The target is subunit F of a bacterial V-type ATP synthase, part of the enzyme's central stalk. The site takes in a largely hydrophobic strand, a helix bearing both greasy and positively charged side chains, and the loops nearby.

Target sequence: MHHKIAIIGPKDAVLGFKALGLEAHSALDKDQAIETLQKLAKKTIGEEGFEKPAYAIIFIVEDLAMQIPADDYKKVSAAVMPAIVPIPGPKGTTGFGLKRISKIVEQAVGSDILGDK

The binder is an antibody Fv, which starts as: VH: QVQLQESGPGLVKPSETLSLTCTVSGGSSIRDIADWGWIRQPPGKGLEWIGSIDFVGATYYNPSLKSRVTISVDTSKNQFSLKMNSMTAADTAVYYCARDPGSVGGFPVFSFGPYFAYWGQGTLVTVSS VL: QSALTQPPSVSGAPGQRVAISCTGSSANIGADNYVHWYQQLPRTAPKLLIYGNDKRPSGVPDRFSGSQSGTSASLVITGLQPEDEADYFCQSFDDSLEALVFGTGTKVTVL

Binder residues are marked HC (heavy chain) or LC (light chain), and unmarked residues are the target's. Numbering is sequential along each chain. Each round modifies the working design, the best so far. Every structure and outcome here is a model's prediction, and no binding was measured.

## Round 1

HC D35 forms a salt bridge with R100, the HC T59 backbone hydrogen-bonds to K103, and HC P114 rests against F96. Do HC D35Y, HC T59Q and HC P114F improve binding, or are they a liability?

They're predicted to be a serious liability, and the model cannot place the binder reliably. Losing the charge opposite R100 may contribute.

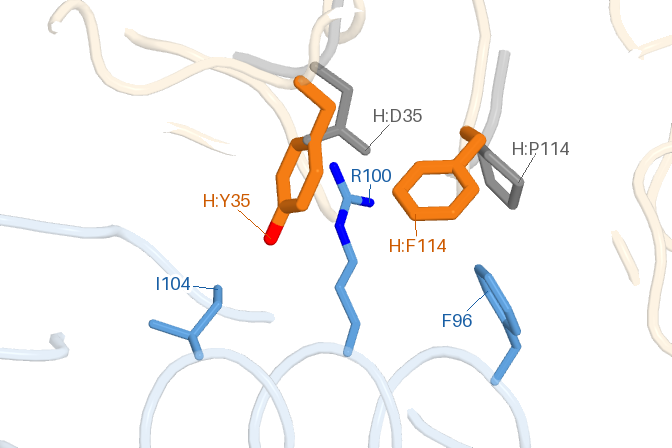
HC D35Y and HC P114F near F96, R100 and I104, with old side chains gray, new ones orange and target residues blue. In every panel, a dashed line is a polar contact in that particular model; the discussion ignores those that don't recur across predictions.

## Round 2

Could HC T59W, HC S111Y and LC F93Y weaken the interaction? HC T59 bonds to K103, HC S111 hydrogen-bonds to E62, and LC F93 lies against F96.

Yes, they likely weaken it greatly. The pose becomes uncertain, perhaps because large rings crowd places that held small polar residues.

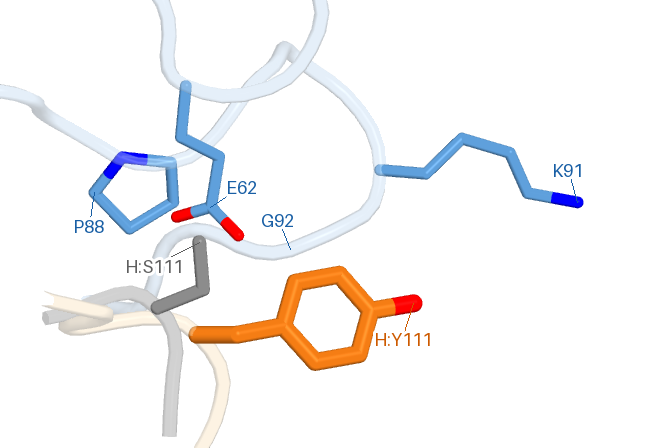
HC S111Y with E62, P88, K91 and G92.

## Round 3

HC G57 grazes Q107, while HC V109 brushes E62 and M66. Do HC G57N and HC V109I help or harm?

Neither, really, the model says. HC N57 still grazes Q107, HC I109 brushes only E62, and HC F107 picks up P86. These marginal contacts seem to tolerate modest changes.

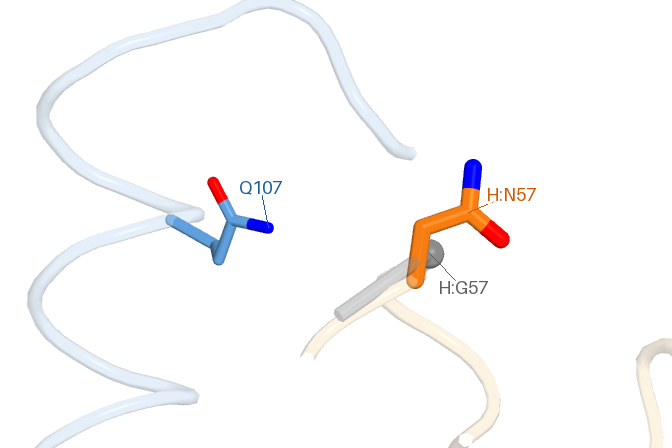
HC G57N beside Q107.

## Round 4

LC F93 meets F96, and LC E98 forms a salt bridge with K99. Is a variant with LC F93L and LC E98T likely to gain or lose affinity?

It's likely to lose affinity, and its placement is unreliable. Giving up an aromatic partner for F96, a charge pair, or both could explain it.

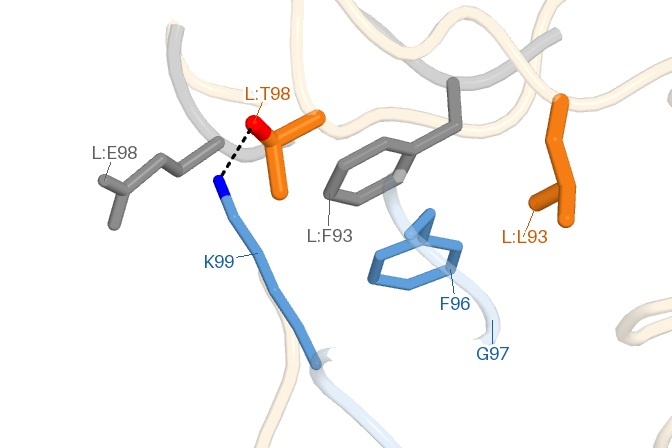
LC E98T and LC F93L with F96, G97 and K99.

## Round 5

HC A58 sits against K103, and LC Y34 against T94. Do HC A58K and LC Y34F make a better or a worse binder?

A much worse one is predicted, with no dependable pose. A lysine beside K103 may be repelled, though the lost tyrosine hydroxyl could also matter.

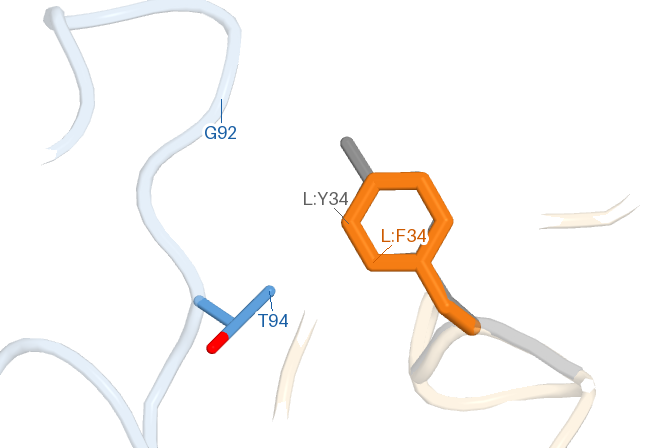
LC Y34F, laid onto the earlier design's pose, with G92 and T94.

## Round 6

HC Y60 leans on K103 and LC Y34 on T94, while HC F110 touches P86 and bonds to E62 through its backbone. Are HC Y60D, HC F110W and LC Y34W an improvement or a liability?

They're a major liability in the prediction, and the docking is unclear. Aspartate could complement K103's charge, but it offers little surface for the lysine's hydrocarbon stem. The tryptophans may also be too bulky.

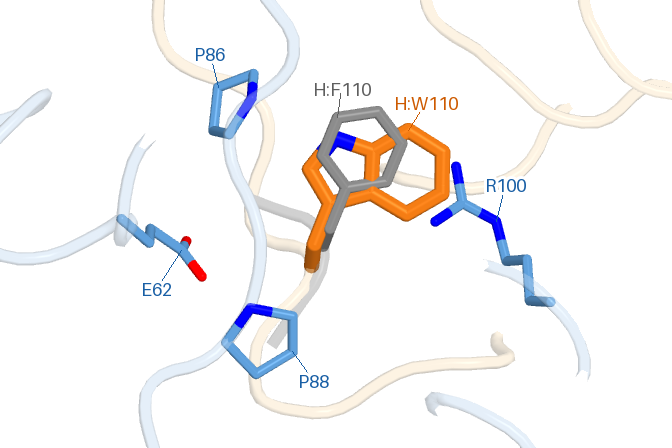
HC F110W with E62, P86, P88 and R100.

## Round 7

Could HC D35Y and HC P108N weaken the interaction? HC D35 pairs with R100, and HC P108 nestles against P86.

Yes, probably by a lot, and no trustworthy pose emerges. Removing the acid is again a suspect, but so is loosening the loop by replacing its proline.

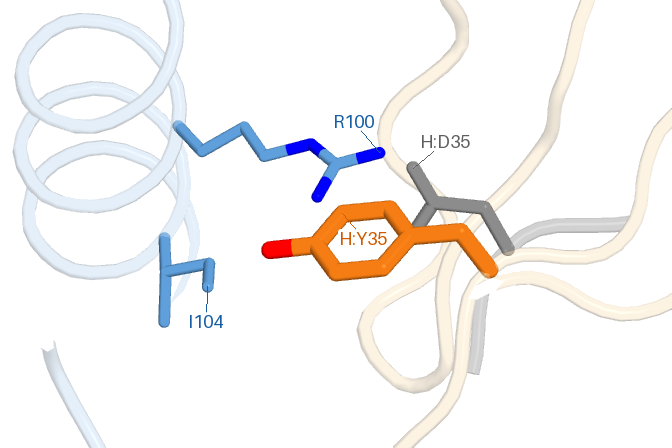
HC D35Y near R100 and I104.

## Round 8

HC I33 contacts V85, HC G57 skims Q107, and HC F107 lies against A65 and Y73. Do HC I33Y, HC G57L and HC F107L help or harm?

They're expected to harm badly, and the model finds no convincing fit. Tyrosine may be too large for the spot beside V85, though no change is tested alone.

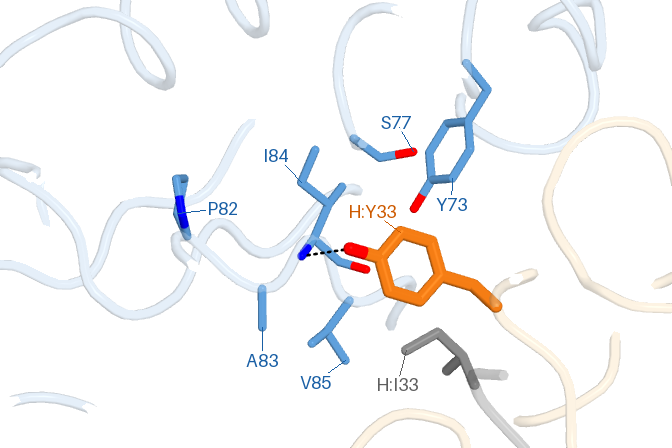
HC I33Y with Y73, S77 and P82 through V85.

## Round 9

HC G57 and HC G113 lightly touch Q107 and F96, respectively, and HC S111 hydrogen-bonds to E62. Will HC G57R, HC S111R and HC G113P gain or lose affinity?

Likely neither; predicted affinity holds. HC R111 forms a salt bridge with E62, HC R57 reaches I113, and HC P113 has no lasting contact. HC I33, HC Y60 and HC F110 gain A83, R100 and V85, respectively, but HC V56 loses I113 and HC F107 leaves A65 and Y73. Gains and losses appear to cancel.

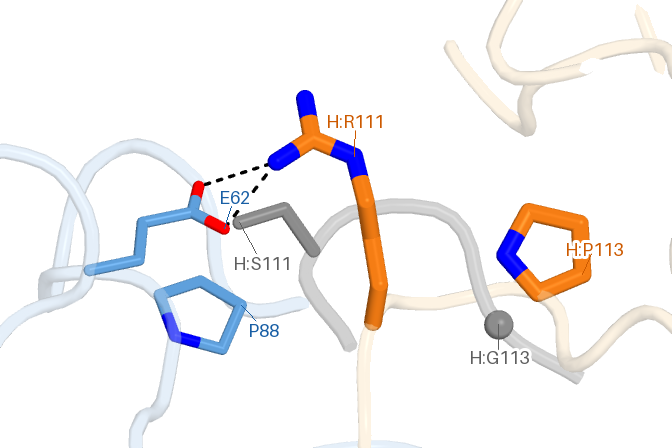
HC S111R and HC G113P with E62 and P88.

## Round 10

HC R31 brushes V80, and HC Y60 rests on K103. Do HC R31V and HC Y60N give a better or a worse binder?

A far worse one, by prediction, with its position unresolved. Asparagine, like aspartate, may be too small to stand in for the ring.

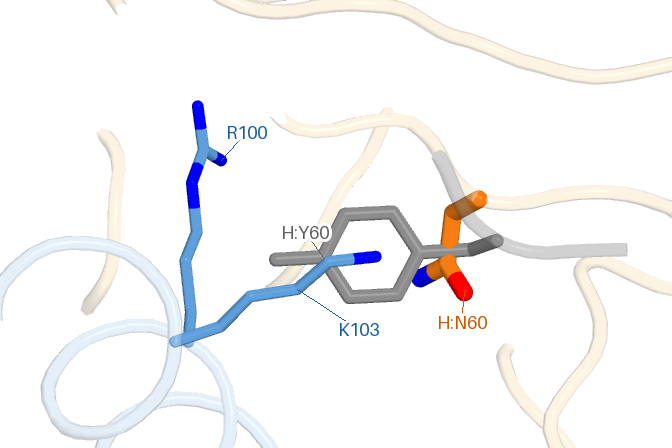
HC Y60N near R100 and K103.

## Round 11

HC D35 pairs with R100, HC V56 tucks against I104, Q107 and I113, and HC F107 meets A65 and Y73. Do HC D35I, HC V56P and HC F107V improve binding, or are they a liability?

They're a large predicted liability, leaving the pose in doubt. Isoleucine cannot pair with R100's charge, and proline may distort HC CDR2.

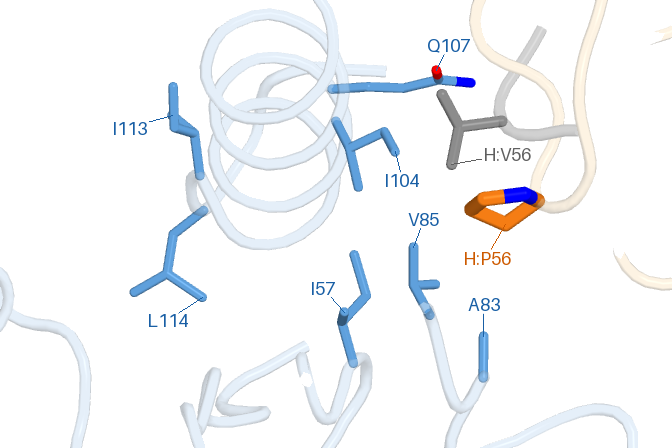
HC V56P with I57, A83, V85, I104, Q107, I113 and L114.

## Round 12

Could HC Y60S and HC F107L weaken the interaction? The tyrosine contacts K103, and the phenylalanine A65 and Y73.

Yes, they likely weaken it sharply, and the binder isn't reliably placed. Another small residue at HC 60 points to the missing ring, although HC F107L clouds that reading.

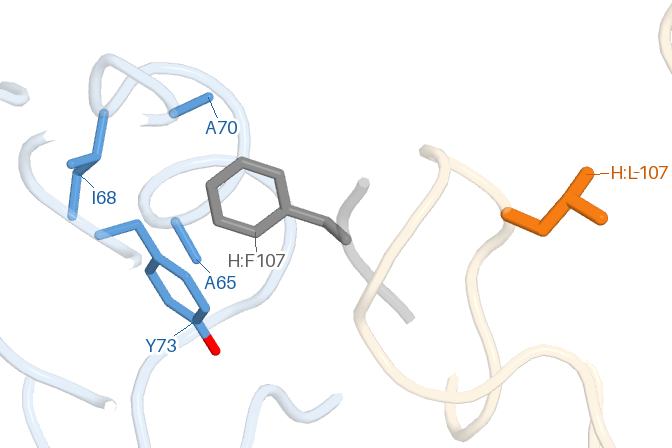
HC F107L, laid onto the earlier design's pose, with A65, I68, A70 and Y73.

## Round 13

HC F107 lies against A65 and Y73, LC D32 grazes T94, and LC D95 has no steady partner. Do HC F107S, LC D32E and LC D95N help or harm?

They're predicted to help, and all three join the working design. The pose shifts: HC S107 just brushes P86, and neither new LC residue holds a contact. HC F110 and HC S111 lose their hydrogen bonds to E62, while HC A58 gains Q107 and HC Y60 both leans on and hydrogen-bonds to R100.

The binder may be settling better against the helix, though no single change can take the credit. The old ring at HC 107 appears dispensable.

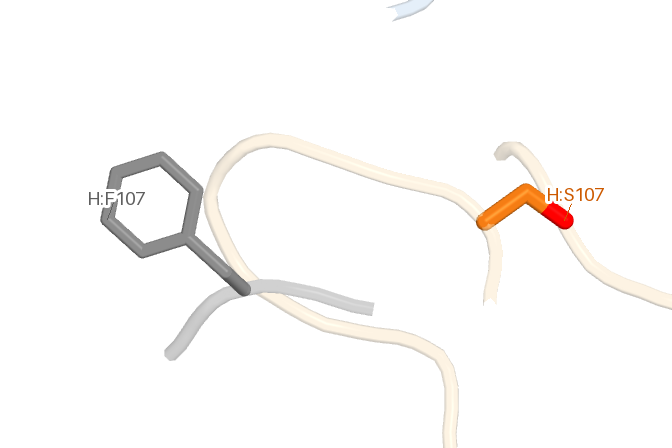
HC F107S, with the old binder laid onto the new pose and no target residue close enough to draw.

## Round 14

Neither HC A34 nor HC S103 touches the target consistently. Are HC A34V and HC S103I likely to gain or lose affinity?

They're likely to gain affinity, and both are carried forward. HC V34 makes no steady contact and HC I103 only skims E62, so contacts don't explain the gain. The larger, branched side chains might brace the binding loops.

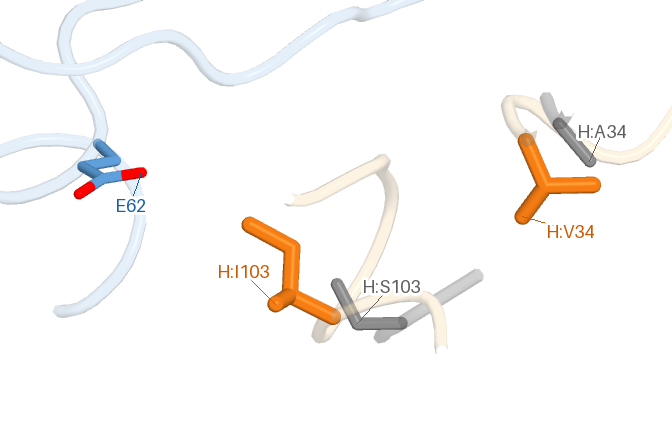
HC S103I and HC A34V, with E62.

## Round 15

HC R31 now lies along V80 and L114, and HC I33 meets V85. HC Y60 contacts K103 and R100, hydrogen-bonding to the latter. Do HC R31D, HC I33V and HC Y60W make a better or a worse binder?

The model expects a much worse one and settles on no clear pose. The shorter residues may surrender hydrophobic contact, and tryptophan may fit poorly where tyrosine sat.

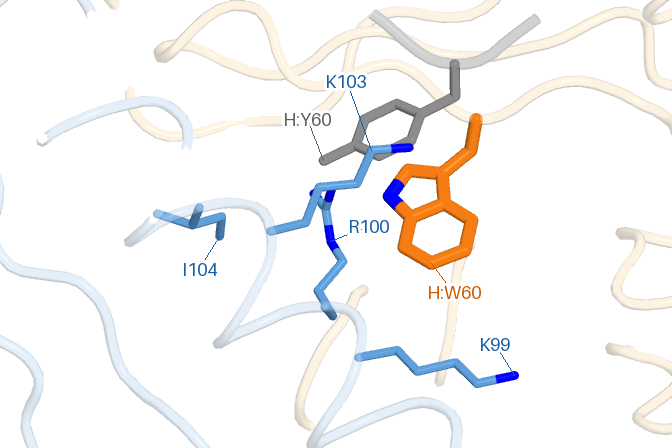
HC Y60W with K99, R100, K103 and I104.

## Round 16

HC G57 skims Q107 and L114, HC I103 skims E62, and HC G113 skims F96. Are HC G57R, HC I103G and HC G113N an improvement or a liability?

They're a severe predicted liability. The pose shifts, with HC R57 grazing Q107 and the other two making no stable contact. HC I33, HC F55 and HC T59 gain A83, L114 and K103, respectively, but HC A58 loses Q107 and HC V109 loses F96 and R100.

HC G57R appeared in a neutral variant in round 9, so suspicion leans toward the other changes, which could reshape HC CDR3.

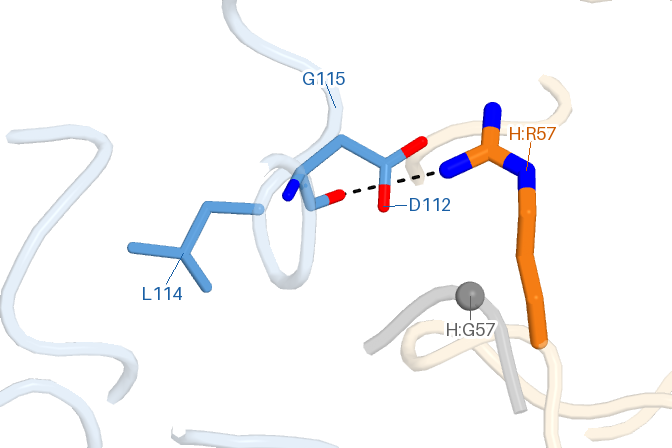
HC G57R with D112, L114 and G115.

## Round 17

Could HC A58V, HC Y60F and HC S111A weaken the interaction? HC A58 sits against K103 and Q107, HC Y60 engages R100 and K103, and HC S111 brushes P88, G92 and T94.

Yes, they likely weaken it greatly, and the pose is uncertain. Phenylalanine lacks the hydroxyl to hydrogen-bond with R100, and valine may crowd the helix.

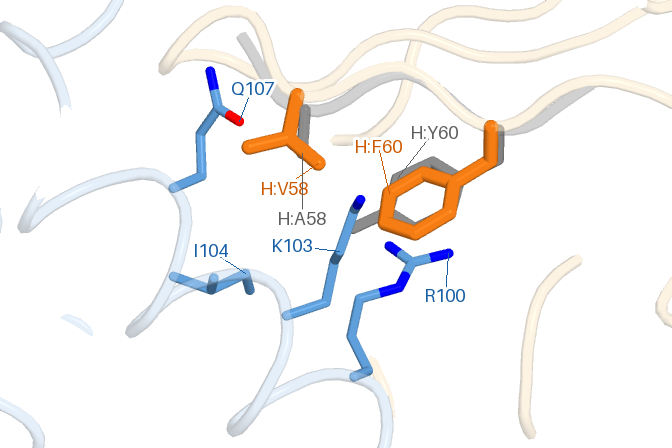
HC Y60F and HC A58V, laid onto the earlier design's pose, with R100, K103, I104 and Q107.

## What the target wants

The best design comes from round 14 and carries HC A34V, HC S103I, HC F107S, LC D32E and LC D95N. It is predicted to bind far better than the start, with moderate confidence in its interface.

Final sequence: VH: QVQLQESGPGLVKPSETLSLTCTVSGGSSIRDIVDWGWIRQPPGKGLEWIGSIDFVGATYYNPSLKSRVTISVDTSKNQFSLKMNSMTAADTAVYYCARDPGIVGGSPVFSFGPYFAYWGQGTLVTVSS VL: QSALTQPPSVSGAPGQRVAISCTGSSANIGAENYVHWYQQLPRTAPKLLIYGNDKRPSGVPDRFSGSQSGTSASLVITGLQPEDEADYFCQSFDNSLEALVFGTGTKVTVL

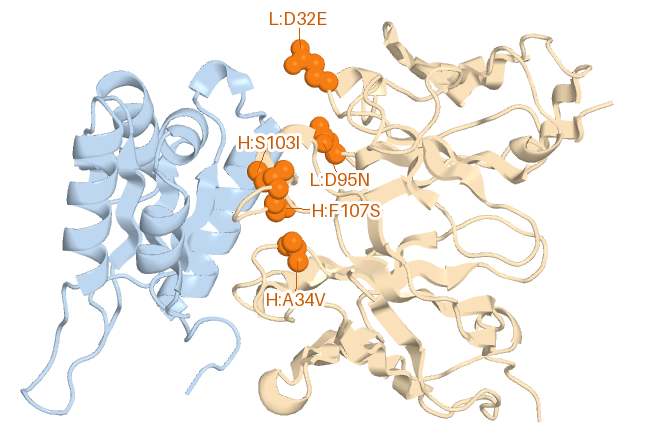
The final complex, with the target pale blue, the binder pale orange and side chains that differ from the start as orange spheres.

The predictions favor hydrophobic cover for the strand and helix. HC F55 and HC F110 both meet V85 and I104, with HC F110 extending to I87, P88, R100 and I101. HC I33 adds to the cover on V85, and HC V56 takes I104, Q107 and I113. F96 is met by HC V109, HC P114 and the ring of LC F93, while the long HC R31 reaches V80 and L114.

Along the helix's charged face, the predictions favor an acid at HC 35 for R100, a tyrosine at HC 60 for R100 and K103, and a small residue at HC 58. Every variant altering one of these fares far worse, though always alongside other changes.

Hydrogen bonds to E62 and contact with A65 and Y73 look optional, and changes at the margins can pay off. The things to avoid, by these predictions, are removing R100's partners, replacing the HC 60 tyrosine, and forcing extra bulk into positions that already fit closely.